The binder covers a patch of helices and loops, with a short stretch of strand, on a glutaredoxin-type arsenate reductase from a Poribacteria bacterium. Acidic side chains lie there alongside hydrophobic ones and exposed backbone. The binder is a nanobody, and both chains are numbered sequentially, with no antibody numbering scheme. Every structure and binding outcome here is computed, and none comes from an experiment.

Target: MAKDWTLYHNPGCSKSRAAMAYLTDEGIDVDVVEYLDAPPTEGDIRNLLGKLGLAVRDIIRDGEDEYDEAGLGDETLSDGALIAAIVKQPILLQRPIIVRGDSAVIGRPTETIDDLR

Starting nanobody: QVQLVESGGGLVQAGGSLRLSCAASGRPISDFSIGWFRQAPGKEREFVAAISRIIDRTYYADSVKGRFTISRDNAKNTVYLQMNSLKPEDTAVYYCAAAYALGRRVLRGENYKYWGQGTQVTVSS

Folding the sequences together gives this model.
Amino acid sequence: MAKDWTLYHNPGCSKSRAAMAYLTDEGIDVDVVEYLDAPPTEGDIRNLLGKLGLAVRDIIRDGEDEYDEAGLGDETLSDGALIAAIVKQPILLQRPIIVRGDSAVIGRPTETIDDLR
Amino acid sequence: QVQLVESGGGLVQAGGSLRLSCAASGRPISDFSIGWFRQAPGKEREFVAAISRIIDRTYYADSVKGRFTISRDNAKNTVYLQMNSLKPEDTAVYYCAAAYALGRRVLRGENYKYWGQGTQVTVSS
């Protein structure tokens, strides 16, 4: 059965590991998506944005080399183009993202996960 | 818990400048989106400027855009509001506030959990 909680996880990221530890320590059973190995689809990203209540530029990591290489600093780019860039280069996705039901948060800092409880 | 203390307010002539500081203690200011709000006597509190957590996106009310600049200095655990070309209608008590909100939710005061006590800015003609 699908679990109520989902974690979009990068094990190489300290904040993502902290989110995993938080959920484990609280006894929360979580579905873990290692999104670098299993990239989200465009539909997945649009669904996340709806649950987060955010625009696509709020979830793009602008410090990654891939951001500059894809020219994402161009403010005239459409949301569709930005979403496609994340699909192509999942490292661009802000992490961790924690989803419960119809709501989601970016776990930076980790205690923002409390907003989902 | 984070505690916020505003400073830098005062009396200034129209056309002048002030820099407000929002110093945080108890928690790193980088954990939060920080907003500046202001309230003139007899008026409702209104949004002035914000800087988001994580990506440092900045937001400004139309009335201050181009004149005010918000910035964050994590080493000093402080957010600044540089106010240039001040006008008498900028006269208000200015509050800084902290939230976990992101995106356009930073524009709304009800999304902020922690508030400073405010600092008075008075702009004389």
């Amino acid at each position: 059965m699908a679990k109520d909680w989902t974690l979009y996880h990068n094990p190489g990221c300290s904040k993502s590991r902290a989110a995993m530890a938080y959920l484990t320590d609280e006894g929360i059973d979580v579905d873990v998506v290692e999104y670098l190995d299993a990239p989200p689809t465009e539909g997945d990203i649009r669904n996340l944005l709806g649950k987060l209540g955010l625009a696509v530029r709020d979830i793009i990591r602008d410090g990654e080399d891939e951001y500059d290489e894809a020219g994402l600093g161009d403010e005239t780019l459409s949301d569709g183009a930005l979403i496609a860039a994340i699909v192509k280069q999942p490292i661009l996705l802000q992490r961790p993202i924690i989803v419960r039901g119809d709501s989601a948060v970016i776990g930076r800092p980790t205690e923002t996960i409390d907003d989902l409880r | 818990q984070v505690q916020l203390v505003e400073s830098g307010g005062g009396l200034v002539q129209a056309g002048g400048s002030l820099r407000l500081s929002c110093a945080a203690s108890g928690r790193p200011i980088s954990d939060f989106s920080i907003g500046w709000f202001r309230q003139a006597p007899g008026k409702e509190r209104e949004f002035v400027a914000a800087i988001s957590r994580i990506i440092d996106r900045t937001y400004y009310a139309d009335s201050v855009k181009g004149r005010f600049t918000i910035s964050r200095d994590n080493a000093k655990n402080t957010v600044y509001l540089q106010m240039n070309s001040l006008k008498p209608e900028d006269t208000a008590v200015y509050y800084c506030a902290a939230a976990y909100a992101l995106g356009r939710r930073v524009l709304r005061g009800e999304n902020y959990k922690y508030w400073g006590q405010g600092t008075q800015v008075t702009v004389s003609s």

Each trial is compared with the parent sequence, the best design up to that point. Mutations are always in the binder, and residues belong to the binder unless marked as the target's.

Trial 1 makes I55L in CDR2, and A99G and Y100W in CDR3. I55 rests against target D58, A99 has no steady contact, and Y100 lies on target P109 and T112. Is the variant predicted to hold on as well as before?

Result: Yes, and even better, so it becomes the parent sequence. L55 still meets target D58, and G99 makes no steady contact. W100 covers target E111, T112 and D115. Its larger ring plausibly buries more of that helix, though any of the mutations could contribute.

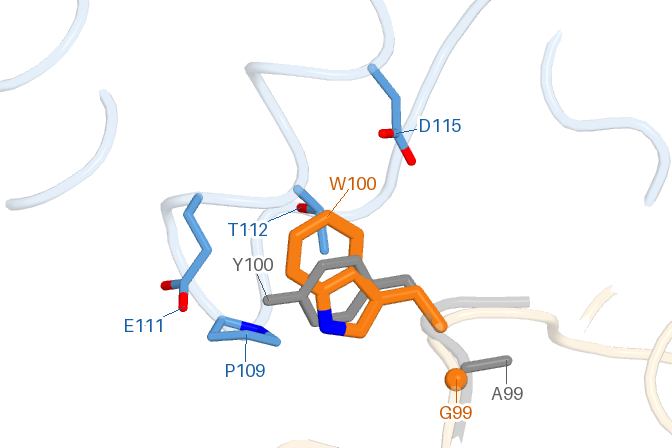
Y100W and A99G near target P109, E111, T112 and D115, with old side chains gray, new ones orange and target residues blue. Dashes in these pictures mark polar contacts in a single prediction; the text follows the consensus of the predictions, so the two can differ.

Trial 2 makes R27I in CDR1 and G103T in CDR3. R27 forms a salt bridge with target E111, and G103 grazes target L54 and D58. In the prediction, does this help or harm binding?

Result: It harms greatly, and no reliable bound arrangement emerges. Isoleucine cannot pair with a glutamate, and a branched threonine may crowd the space that glycine leaves open.

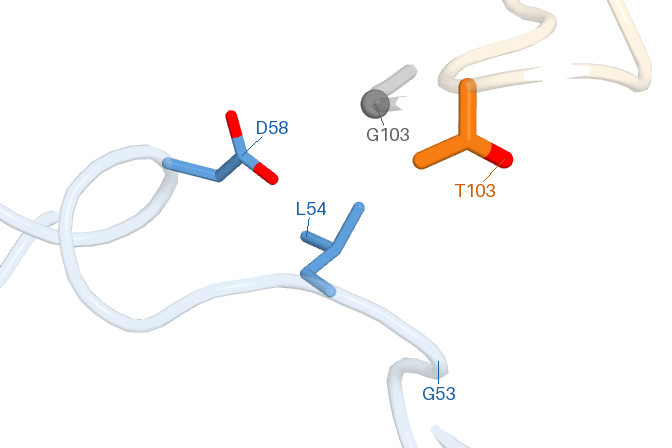
G103T beside target G53, L54 and D58.

Trial 3 makes R27N and, in CDR2, R57W. R27 pairs with target E111, and binder R57 with target D58. Is the predicted effect beneficial, detrimental or neutral?

Result: Detrimental. N27 has no lasting contact, and W57 only brushes target R57 and D58. Losing charge pairing at opposite ends of the patch is a likely cause, although the cost of each mutation is unknown.

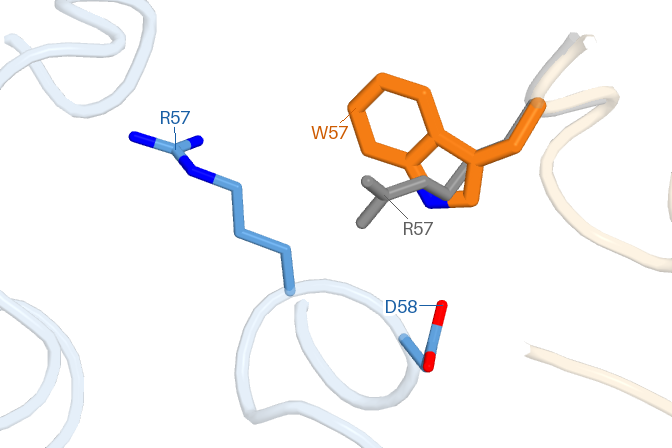
R57W beside target R57 and D58.

Trial 4 makes W100N and G103H. W100 lies across target E111, T112 and D115, while G103 just reaches target L54 and D58. Which tag fits the prediction: better, worse or tie?

Result: Worse, by a wide margin, with no trustworthy placement on the target. Asparagine offers much less packing surface than tryptophan, and histidine may be too bulky for position 103.

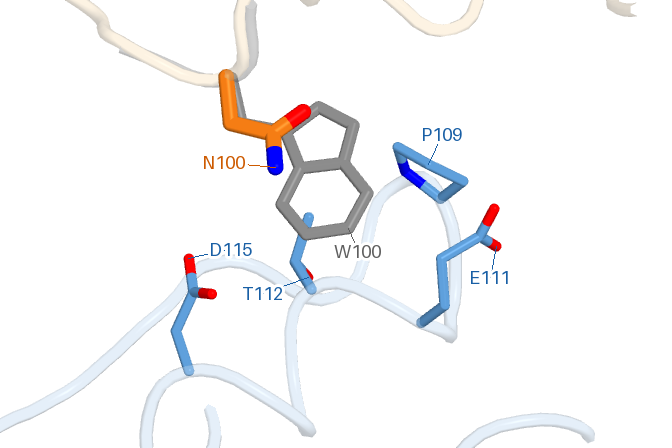
W100N laid onto the parent's pose, near target P109, E111, T112 and D115.

Trial 5 makes R53V and L55T, both in CDR2. R53 hydrogen-bonds to the backbone of target R108, and L55 leans on target D58. Is the variant predicted to bind worse than the parent sequence?

Result: Yes, far worse, and its position on the target is uncertain. Valine has no side-chain hydrogen-bond donor, and threonine is shorter and more polar than leucine. Either change could loosen CDR2.

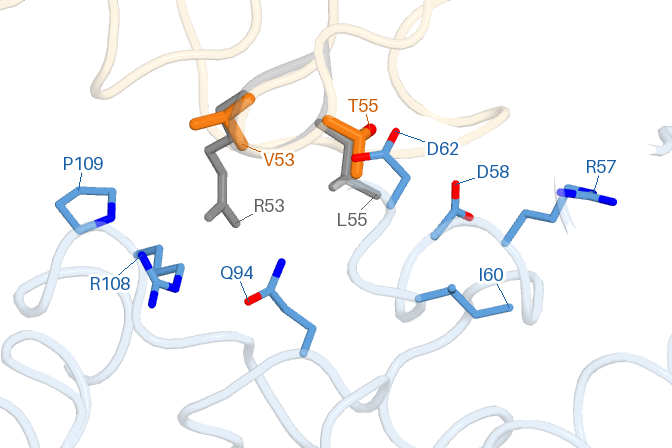
L55T and R53V laid onto the parent's pose, near target D58, Q94, R108 and P109.

Trial 6 makes I54W and R57Y in CDR2. I54 sits against target I106 and R108, and binder R57 forms a salt bridge with target D58. Is there any predicted binding benefit?

Result: None. The pair is a major liability, and the complex cannot be modelled with confidence. Tryptophan may overfill the space beside the target's strand, while tyrosine removes a positive charge near an aspartate.

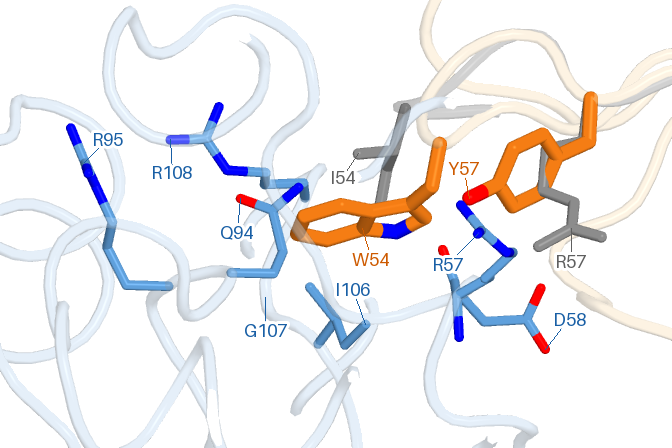
I54W and R57Y laid onto the parent's pose, near target D58, Q94, I106 and R108.

Trial 7 makes R27P and, in CDR3, L102V. R27 pairs with target E111, and L102 makes a hydrophobic contact with target L54. Is the modelled grip as good as before?

Result: No, it is much weaker, with no dependable binding geometry. Proline removes the charge and constrains the CDR1 backbone, and valine may be too short to reach the target's leucine.

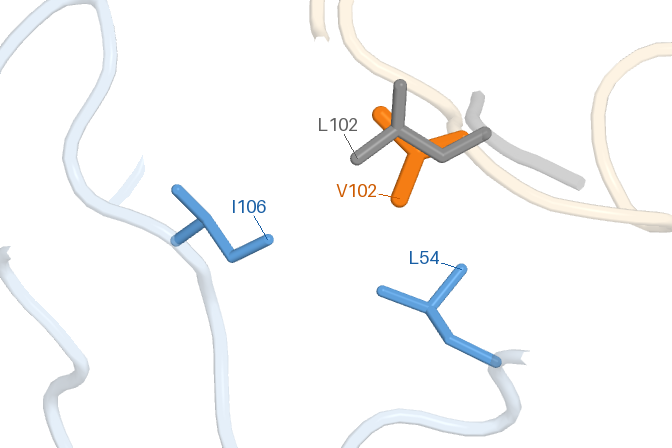
L102V near target L54 and I106.

Trial 8 makes R53F and R57P. R53 bonds to the backbone of target R108, and binder R57 pairs with target D58. Do these mutations help or harm predicted binding?

Result: They harm it severely, leaving the docking unresolved. Neither new side chain can donate a hydrogen bond, and proline may also distort the end of CDR2.

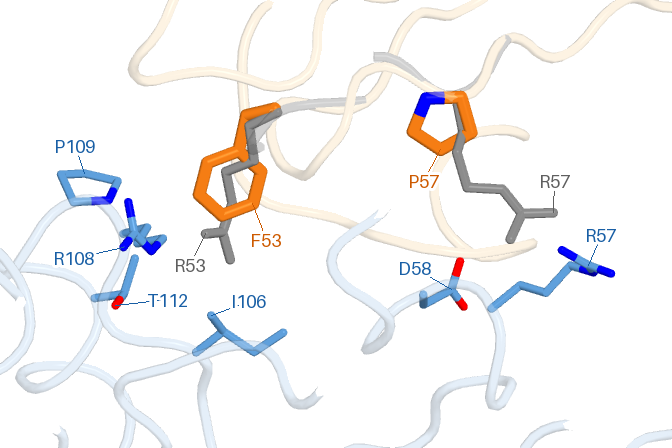
R53F and R57P laid onto the parent's pose, near target D58, I106 and R108.

Trial 9 makes L55T and W100H. L55 touches target D58, and W100 spans target E111, T112 and D115. Which label suits the predicted effect: beneficial, detrimental or neutral?

Result: Strongly detrimental. T55 loses steady contact, and H100 reaches only target T112. Elsewhere, R105 in CDR3 loses its hydrogen bond to the backbone of target G53. Both replacements are smaller and cover less of the target, which probably explains the decline.

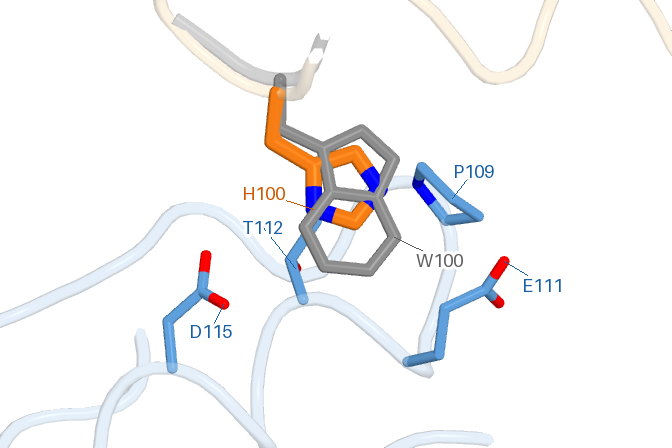
W100H near target P109, E111, T112 and D115.

Trial 10 makes D31G in CDR1, Y59E in CDR2, and G103Y. D31 rests on target P109, close to the like-charged target E111. Y59 skims target D58, and G103 skims target L54 and D58. Is the prediction better, worse or a tie?

Result: Much worse, and no convincing complex forms in the model. Any relief from charge repulsion at position 31 may be outweighed by lost packing on the proline or by crowding from Y103.

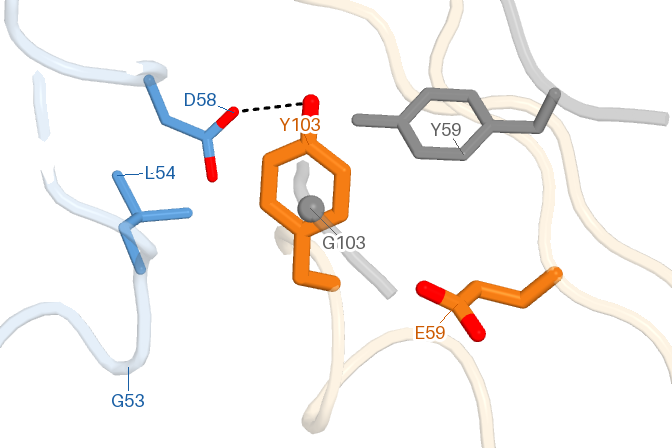
G103Y and Y59E near target G53, L54 and D58.

Trial 11 makes R57Q and L102R. Binder R57 pairs with target D58, and L102 presses against target L54. Is this variant expected to bind worse than the parent sequence?

Result: Yes, far worse, without a credible bound position. Arginine brings a charge to a hydrophobic contact, which is a plausible cause, though glutamine also gives up a salt bridge.

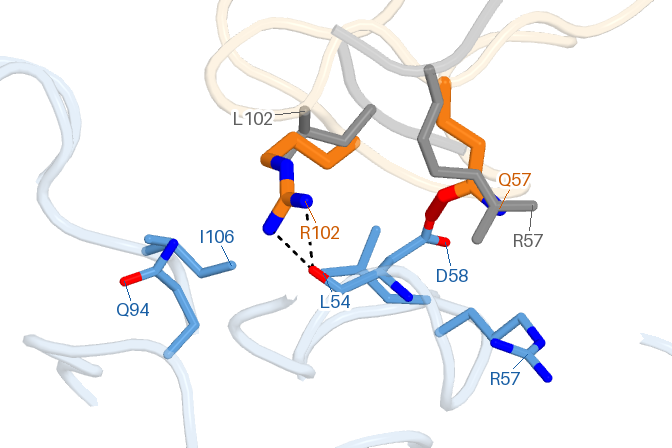
L102R and R57Q near target L54, R57 and D58.

Trial 12 makes F32Y in CDR1 and S52T in CDR2. Neither original residue has a steady contact with the target. Does the model show any binding benefit?

Result: Yes, a predicted benefit, and both mutations enter the parent sequence. Neither new residue touches the target steadily, and R105 loses its bond to the backbone of target G53, so their contacts do not explain the gain. They may help shape the loops. In this new parent, R53 bonds to the backbone of target I106 as well as target R108.

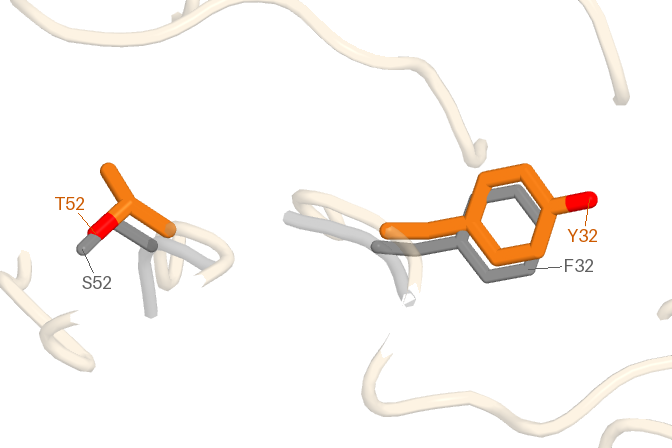
F32Y and S52T, with no target residue close enough to draw.

Trial 13 makes R53A, Y59R and G103P. R53 bonds to the backbone of target I106 and R108. Y59 lightly touches target D58, as does G103, which also grazes target L54. Is the variant predicted to hold on as well as its parent?

Result: No, far less well, and its placement is unreliable. Alanine cannot reach the backbone groups that arginine engages, and proline may force CDR3 into a different shape.

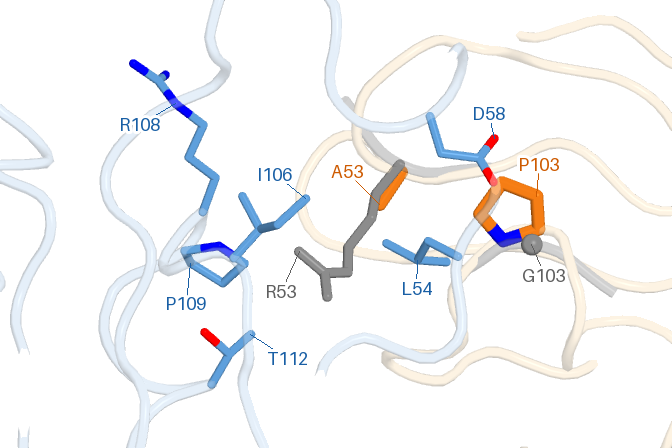
R53A and G103P laid onto the parent's pose, near target L54, D58, I106 and R108.

Trial 14 makes D31P and R53K. D31 lies on target P109, and R53 hydrogen-bonds to the backbone of target I106 and R108. Does the pair help or harm modelled binding?

Result: It harms greatly, and the model settles on no clear complex. Lysine keeps the charge but lacks arginine's flat, branched set of hydrogen-bond donors. That suggests geometry matters at position 53, although P31 could instead be responsible.

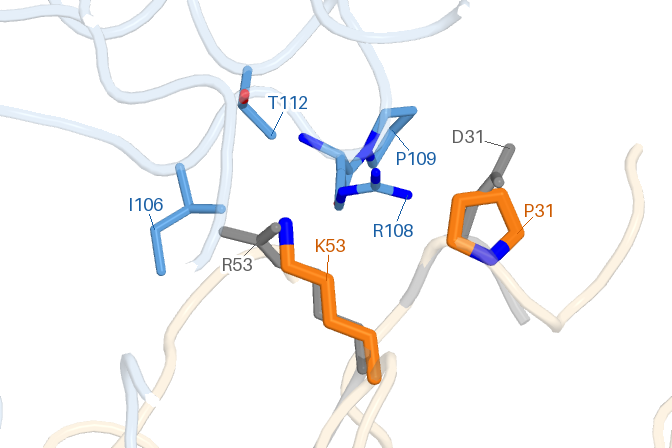
R53K and D31P laid onto the parent's pose, near target I106, R108 and P109.

Trial 15 makes D31W, L55Y and R57K. D31 meets target P109, and L55 meets target D58. Binder R57 pairs with target D58, lies against target R57 and bonds to that residue's backbone. Is the predicted effect beneficial, detrimental or neutral?

Result: Highly detrimental. W31 packs against target P109 and E111. Y55 stays on target D58 and hydrogen-bonds to its backbone and to target Q94, while K57 only grazes target R57. Meanwhile, R27 and W100 both lose contact with target E111. The bulky W31 may displace them, so new contacts can come at the expense of existing ones.

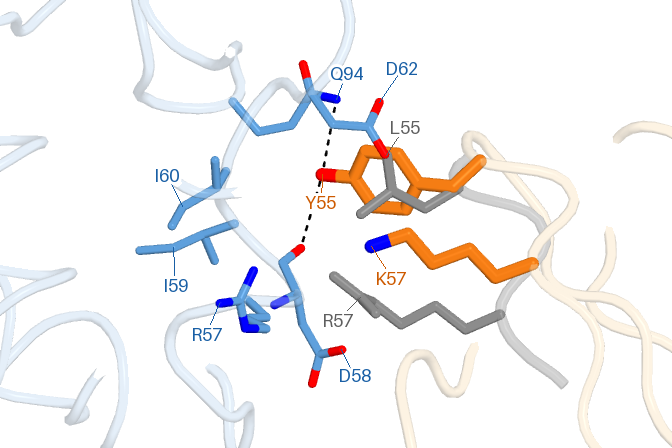
L55Y and R57K near target R57, D58, D62 and Q94.

Trial 16 makes R53Y, I54L and, in CDR3, L107A. R53 bonds to the backbone of target I106 and R108, I54 nestles against those same residues, and L107 has no steady contact. Is the predicted tag better, worse or tie?

Result: Far worse, with the binding mode left in doubt. Tyrosine probably cannot reproduce arginine's bonds. Leucine's different branching, or lost support within CDR3 from L107A, may add to the cost.

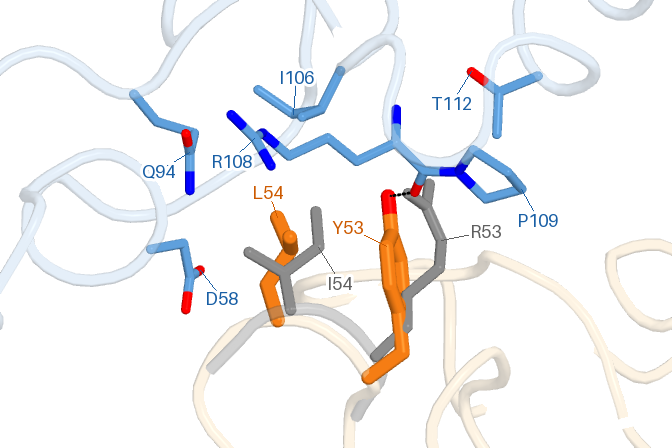
I54L and R53Y near target Q94, I106, R108 and P109.

Trial 17 makes Y59G and G103D. Y59 brushes target D58, and G103 brushes target L54 and D58. Is predicted binding worse than for the parent sequence?

Result: Yes, much worse. G59 has no steady contact, and D103 just touches target G53 and L54. Such small contact changes explain little. Aspartate may be repelled by the nearby target D58, or the loop may need glycine's flexibility, which would fit the other trials at position 103.

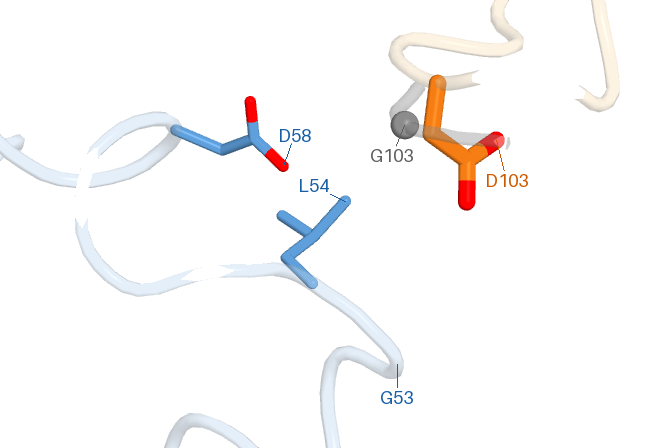
G103D beside target G53, L54 and D58.

Trial 18 makes R57K and Y59D. Binder R57 forms a salt bridge with target D58 and both packs against and hydrogen-bonds to target R57. Y59 is in faint contact with target D58. Is any binding benefit predicted?

Result: Yes, the model shows a benefit, and both mutations are kept. K57 only skims target R57 and D58, and D59 has no steady contact, so the contacts do not account for the gain. The salt bridge at position 57 appears dispensable here. R57K also features in trial 15, which suggests that the outcome depends on the mutations accompanying it.

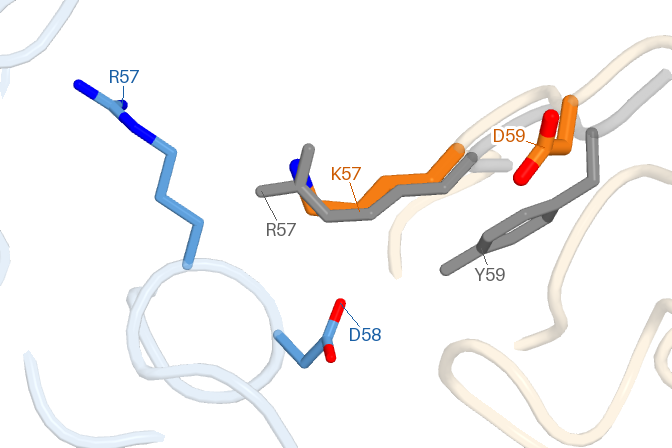
R57K and Y59D near target R57 and D58.

The best design overall is the trial 18 variant, carrying F32Y, S52T, I55L, R57K, Y59D, A99G and Y100W. It is predicted to bind far better than the starting nanobody, and its modelled interface is moderately confident.

Final nanobody: QVQLVESGGGLVQAGGSLRLSCAASGRPISDYSIGWFRQAPGKEREFVAAITRILDKTDYADSVKGRFTISRDNAKNTVYLQMNSLKPEDTAVYYCAAGWALGRRVLRGENYKYWGQGTQVTVSS

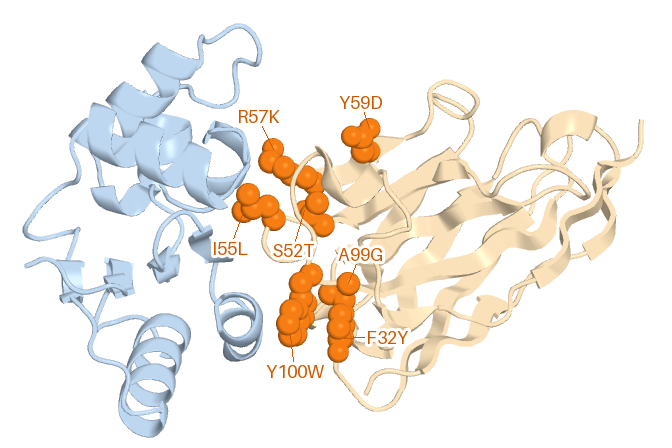
The whole final complex, with the target pale blue, the binder pale orange and side chains that differ from the start as orange spheres.

Because every trial combines mutations, the preferences at single positions remain inferences. The predictions favor a large aromatic residue at position 100, with tryptophan covering target P109, E111, T112 and D115, and an arginine at 27 pairing with target E111. D31 rests on target P109 beside them. In CDR2 they favor arginine at 53 for the backbone of target I106 and R108, isoleucine at 54 against target Q94, I106 and R108, and leucine at 55 against target D58. In CDR3, L102 supplies a hydrophobic partner for target L54, and R105, never varied, bonds to the backbone of target L52. Position 57 accepts lysine when paired with D59.

The predictions weigh against replacing R53 or G103, since every variant that does so fares far worse. They also disfavor small polar residues at 55 and 100, a shorter or charged side chain at 102, and added bulk at 31 or 54.